A nanobody against MltG from Tepidibacter

A leucine on one of the target's helices stood out in this site, with side chains from both CDR2 and CDR3 of the nanobody gathered around it. The target was the endolytic transglycosylase MltG from Tepidibacter, possibly a single domain of it, and the binder was a nanobody (VHH) of 119 residues. Every structure and binding effect described here was inferred by computation, and none was observed experimentally.

Target sequence: MNINTTIEDTKTPSEDNSKIAMQDVVYFQVKSGQSGAQVASNLEDLGLIESSQDFLAKLKELNLENSIKANTYKLKTELSIDEIISILTK

Starting nanobody: QVQLQESGGGLVQAGGSLRLSCAASGTDLSTYTMGWYRQAPGKQREWVAGISPSGTEIYADFVKGRFTISRDNAKNTVFLQMNSLKPEDTAVYYCNRGALGRPPSDDPWGKGTQVTVSS

Numbering runs sequentially along each chain, with no antibody scheme applied. The leucine was target L46, which lay beside N42 and D45 on the helix. Nearby were a target strand running from V25 to Q29 and a loop bearing I20, A21 and Q23. At the start, the binder's CDR1 touched the helix, CDR2 spanned helix and strand, and CDR3 reached L46 and its surroundings. Framework residues met the loop and strand. Each design made one change to the parent, meaning the best binder up to that point, and was compared with it.

Design 1. The verdict on S52→D was reduced predicted binding. In the parent, this CDR2 serine hydrogen-bonded to target N42 and rested against L46. Aspartate lay against target D45 and L46 but lost the bond to N42, while binder T56 lost its bond to target Q34. The change also brought two negative charges together, so repulsion from D45 probably contributed. The parent kept its serine.

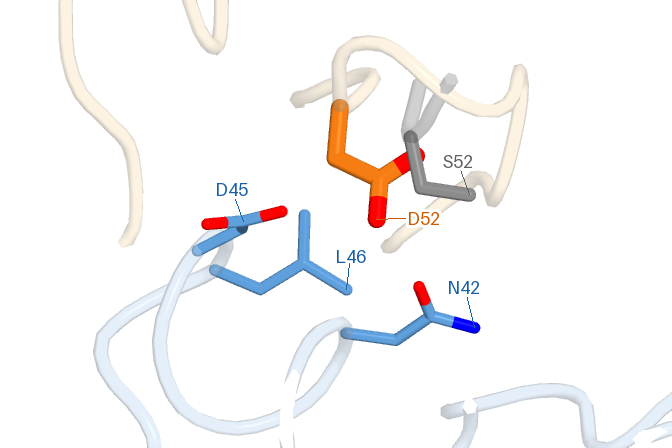
S52→D beside target N42, D45 and L46, with the old side chain gray, the new one orange and target residues blue. These views use one predicted model apiece and draw its polar contacts as dashes; some don't hold up in repeat predictions, and the text doesn't count them.

Design 2. Predicted engagement of the target by the T56→N variant persisted essentially unchanged. The CDR2 threonine had hydrogen-bonded to target Q34 and N42 and pressed against N42. Asparagine preserved all of this and also bonded to the backbone of target Q29. Burying a polar group costs it its bonds to water, which may be why the addition brought no clear gain. T56 stayed.

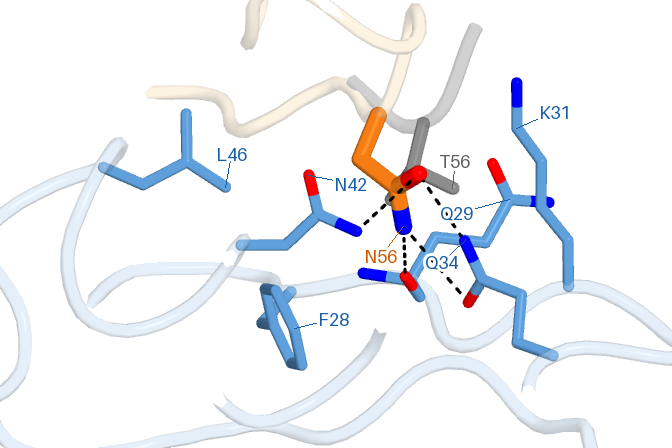
T56→N among target F28, Q29, K31, Q34, N42 and L46.

Design 3. Within the binder, S52→P sharply decreased the predicted affinity for the target. The variant could not be placed reliably on the target, so its contacts were unknown. Proline has no hydroxyl to continue the serine's bond to target N42, and its ring restricts the backbone, which may have distorted CDR2. The change was dropped.

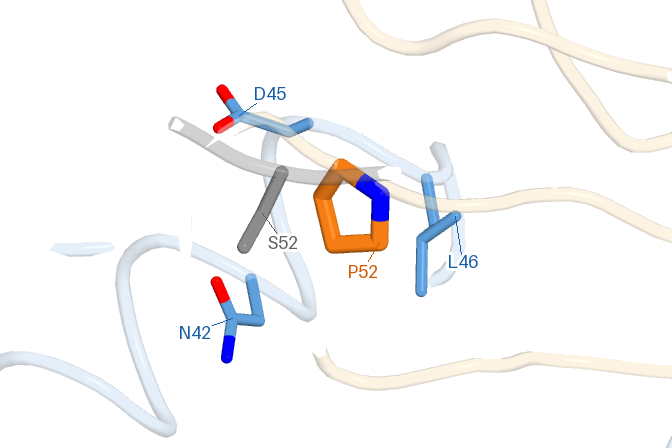
S52→P with target N42, D45 and L46.

Design 4. The S52→F variant looked, in the prediction, like a far worse binder than the parent. Again no trustworthy arrangement of the complex emerged. A large aromatic ring had replaced a small polar group lying directly against the target helix. It probably lacked room there, and it could not hydrogen-bond to target N42 as serine had. S52 remained.

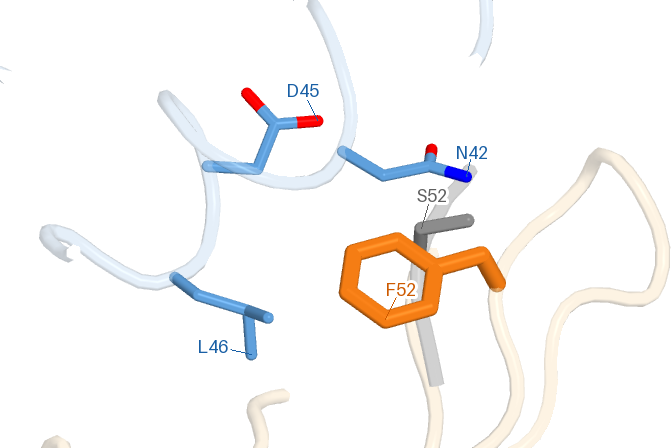
S52→F alongside target N42, D45 and L46.

Design 5. In silico, the I58→P variant's affinity declined steeply relative to the parent. The CDR2 isoleucine had nestled against target V26, L46 and L48, a hydrophobic patch bridging strand and helix. Where the proline would sit was uncertain. It has less reach, and it could have disturbed the backbone next to binder Y59, which paired with target Y27. The isoleucine was retained.

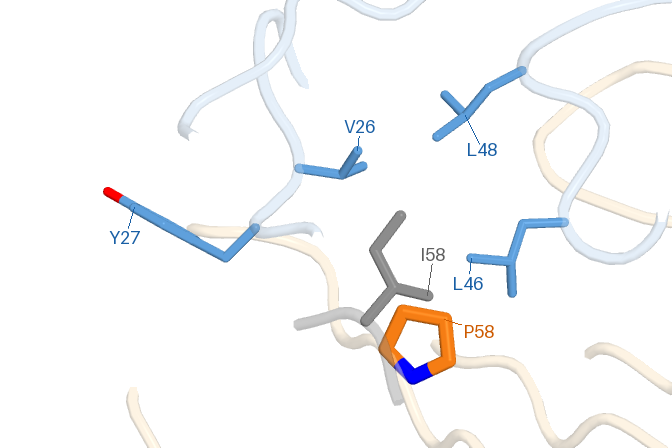
I58→P near target V26, Y27, L46 and L48.

Design 6. Carrying T33→W, the modelled complex appeared much less stable than the parent's. This CDR1 threonine had leaned on target D45 and hydrogen-bonded to its backbone. The variant gave no dependable binding geometry. Tryptophan removed the hydroxyl and added a great deal of bulk at a point of close approach, and either could explain the decline. It was not carried forward.

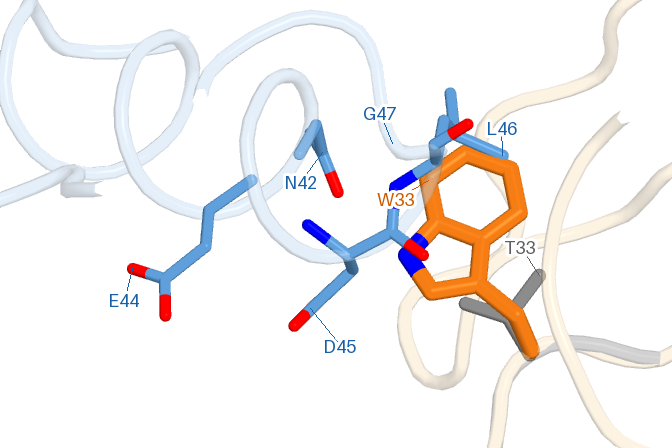
T33→W laid onto the earlier design's pose, with target N42, E44, D45, L46 and G47.

Design 7. The verdict on S52→K was greatly reduced predicted binding. A positive charge near target D45 might seem attractive, but the complex was too uncertain to show any salt bridge. Lysine is long, and its charged tip would probably overshoot a space where serine reached target N42 and L46 at short range. The parent was unchanged.

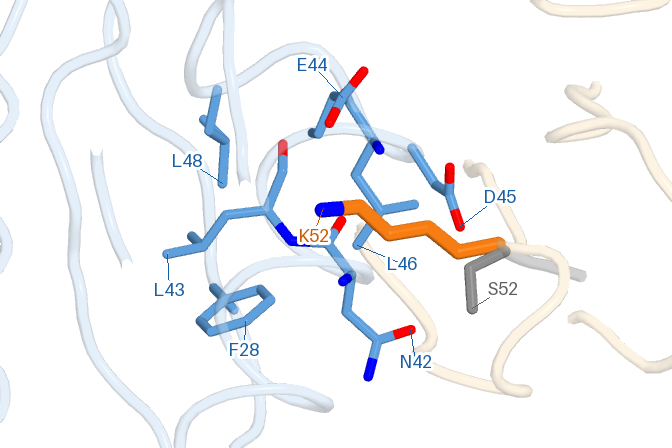
S52→K laid onto the earlier design's pose, with target F28, N42, D45, L46 and L48 among the residues drawn.

Design 8. Engagement of the target by the S52→L variant waned in the prediction, though less severely than with proline, phenylalanine or lysine. Its placement was also unreliable. Leucine might have suited target L46, but it offered nothing to replace the serine's hydrogen bond with N42. Hydrophobic character alone seemed insufficient here, and serine was kept.

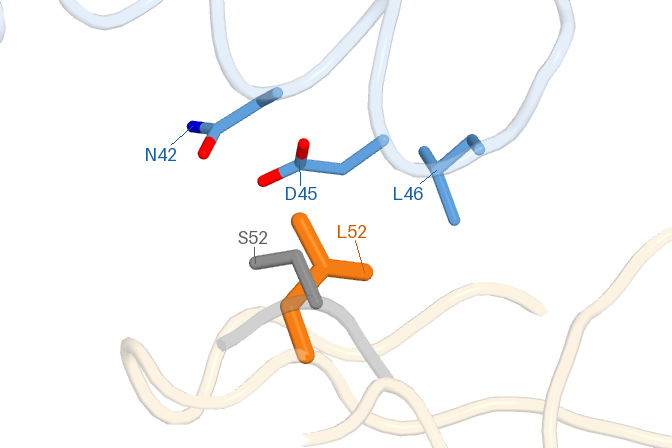
S52→L next to target N42, D45 and L46.

Design 9. Within the binder, G50→W greatly decreased the expected affinity. The CDR2 glycine had only grazed target L46, and no credible pose was found for its replacement. Slight contact need not mean spare room. The absence of a side chain may have been what let the helix approach, in which case an indole ring would obstruct it. G50 stayed.

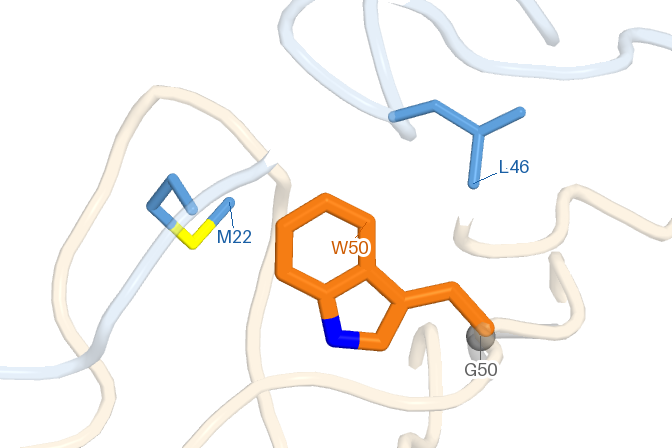
G50→W with target M22 and L46.

Design 10. The I58→W variant was predicted to be a worse binder than the parent. Isoleucine's contacts with target V26, L46 and L48 gave way to an unresolved interface. Tryptophan is also hydrophobic, so shape was the likelier problem: a broad, rigid ring may not settle among those side chains as an aliphatic group can. The change was set aside.

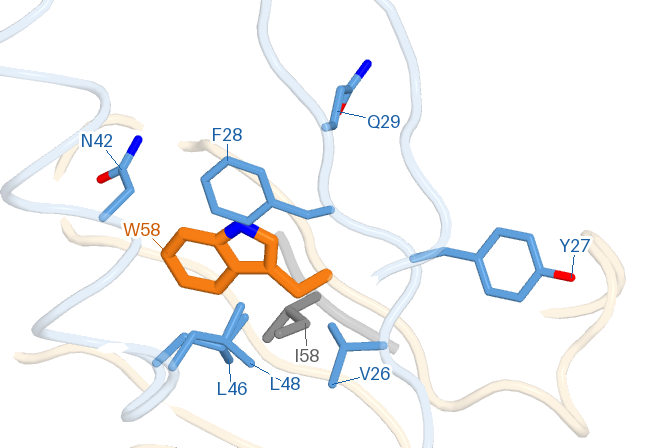
I58→W among target V26, Y27, F28, Q29, N42, L46 and L48.

Design 11. In silico, the S52→N variant's affinity improved over the parent. Like serine, asparagine hydrogen-bonded to target N42 and touched L46, but it also bonded to and lay against D45. Binder T56 gained contact with target L46 and lost its bond to Q34. The comparison with design 1 was instructive, because asparagine is nearly the same size as aspartate but is neutral and can donate hydrogen bonds. A compact, uncharged polar group apparently suited this spot. This design became the parent.

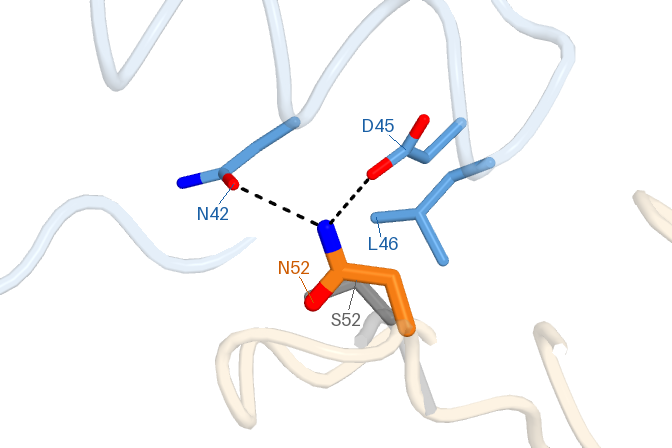
S52→N beside target N42, D45 and L46.

Design 12. Carrying Y59→F, the modelled complex appeared about as stable as the parent's. Both residues at this CDR2 position hydrogen-bonded to target Y27, main chain to main chain. That interaction does not involve the tyrosine hydroxyl, which probably explains why removing it mattered so little. The parent kept Y59.

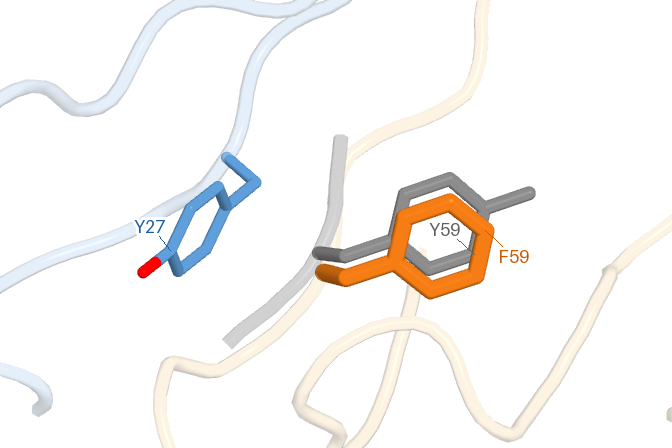
Y59→F with target Y27.

Design 13. The verdict on Y59→W was improved predicted binding. Tryptophan maintained the backbone bond to target Y27 and added side-chain packing against Y27 and Q29. Its larger ring seemed to cover strand surface that neither tyrosine nor phenylalanine had used. In CDR3, binder L100 lost contact with target G47 and binder P103 with target N17, but the balance was favorable. W59 joined N52 in the new parent.

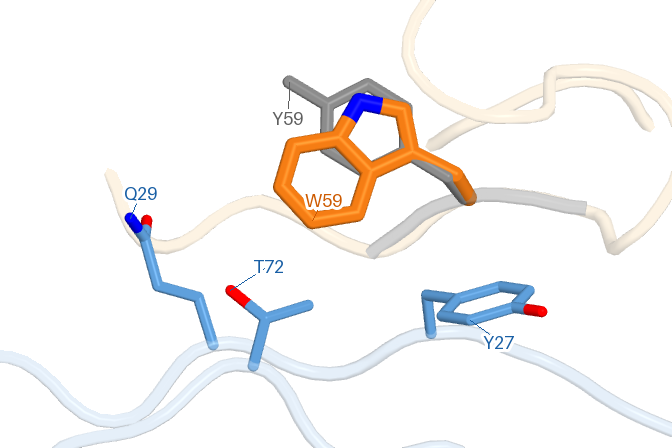
Y59→W near target Y27, Q29 and T72.

Design 14. Predicted engagement of the target by the T33→I variant waned. Isoleucine touched target D45 but could not reproduce the threonine's hydrogen bond to its backbone, and binder P53 lost contact with D45. New bonds elsewhere, from binder T56 to target Q34 and from the binder's P104 backbone and W109 to target N17, did not compensate. Since isoleucine shares threonine's branched shape, this result and design 6 pointed to the hydroxyl as important. T33 was retained.

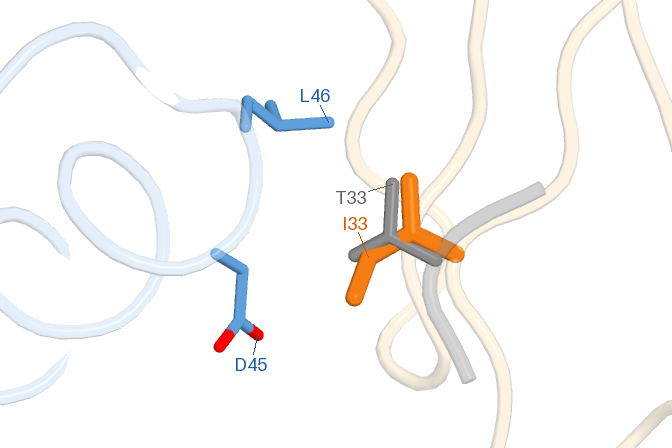
T33→I with target D45 and L46.

Design 15. Within the binder, I58→M increased the predicted affinity for the target. Methionine kept the isoleucine's contacts with target V26, L46 and L48 and extended to F28. Meanwhile, binder T33 packed against target D45 once more, and binder T56 regained its bond to target Q34. A slender, flexible chain could plausibly follow this hydrophobic patch where proline and tryptophan could not. The parent now carried N52, M58 and W59.

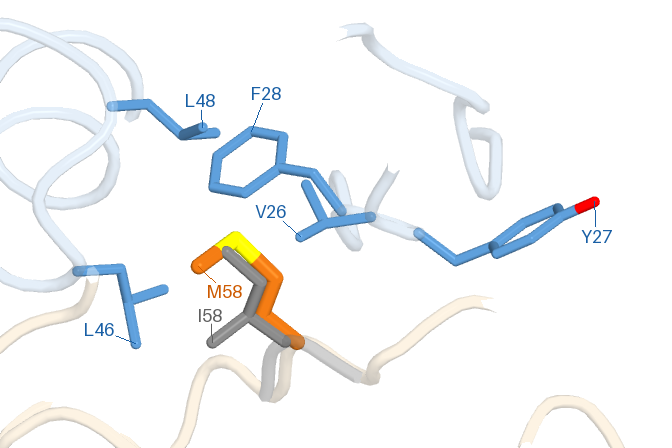
I58→M among target V26, Y27, F28, L46 and L48.

Design 16. The T56→N variant, made this time on the updated parent, looked like neither a better nor a worse binder in the prediction. As before, asparagine kept the bonds to target Q34 and N42 and added one to the Q29 backbone. It gave up the threonine's contact with target L46, however, and binder D61 lost its bond to target Y27. Gains and losses may have cancelled, and T56 stayed.

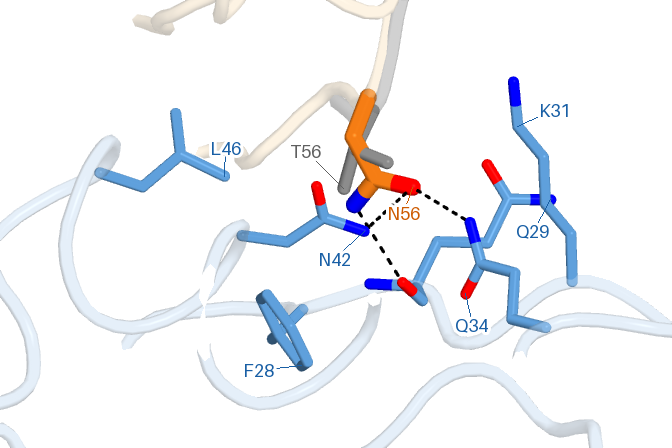
T56→N with target F28, Q29, K31, Q34, N42 and L46.

Design 17. In silico, the G50→D variant's affinity declined relative to the parent. Aspartate pressed on target L46, which glycine had scarcely reached. Contacts disappeared elsewhere: binder T33 with target D45, binder T56 with target L46, and the backbone bond from binder W47 to target Q23. Together with design 9, this suggested that a side chain here crowded the interface, and a charge against leucine probably added to the cost. The glycine was kept.

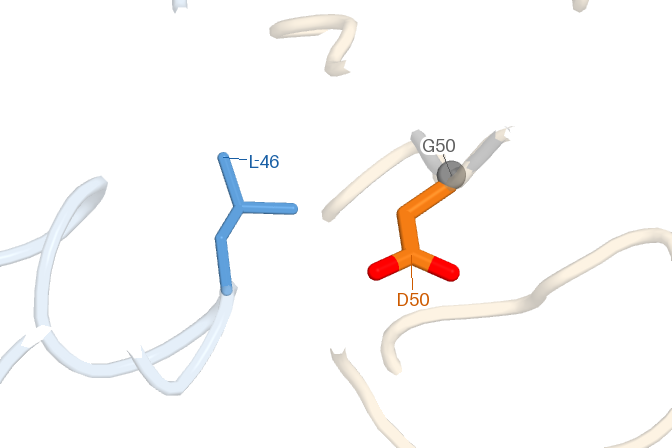
G50→D against target L46.

The best design overall was design 15, which combined S52→N, I58→M and Y59→W. Its complex was modelled with confidence, and its predicted binding was far better than that of the starting nanobody.

Final nanobody: QVQLQESGGGLVQAGGSLRLSCAASGTDLSTYTMGWYRQAPGKQREWVAGINPSGTEMWADFVKGRFTISRDNAKNTVFLQMNSLKPEDTAVYYCNRGALGRPPSDDPWGKGTQVTVSS

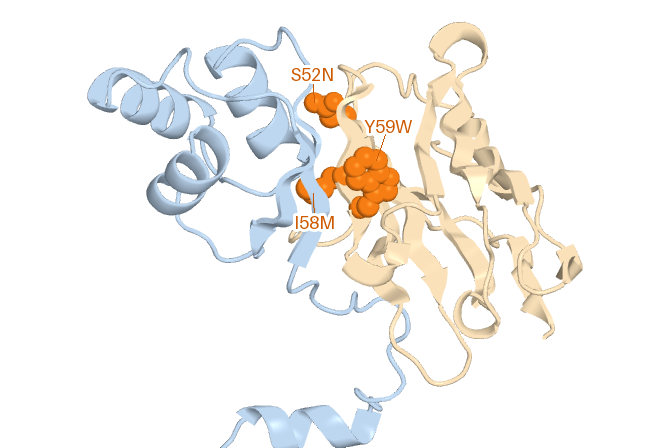
The whole final complex, with the target pale blue, the binder pale orange and the side chains that differ from the start as orange spheres.

For this target, the predictions favored a binder that gripped the helix and the adjacent strand together. Facing target N42 and D45, they favored small, neutral hydrogen-bonding side chains: threonine at binder position 33, asparagine at 52, and either threonine or asparagine at 56. The patch formed by target V26, F28, L46 and L48 was best served by a flexible hydrophobic residue, methionine, at binder position 58. At binder position 59, tryptophan combined backbone pairing with packing on target Y27 and Q29. Binder Y37, R45 and W109 covered target I20, and binder A99 and L100 met target L46, although those positions were never varied.

The predictions argued against replacing binder G50 with a bulky or charged residue, giving up the hydroxyl at 33, or putting proline or tryptophan at 58. At position 52, close against the target helix, they disfavored proline, large hydrophobic groups and charges of either sign.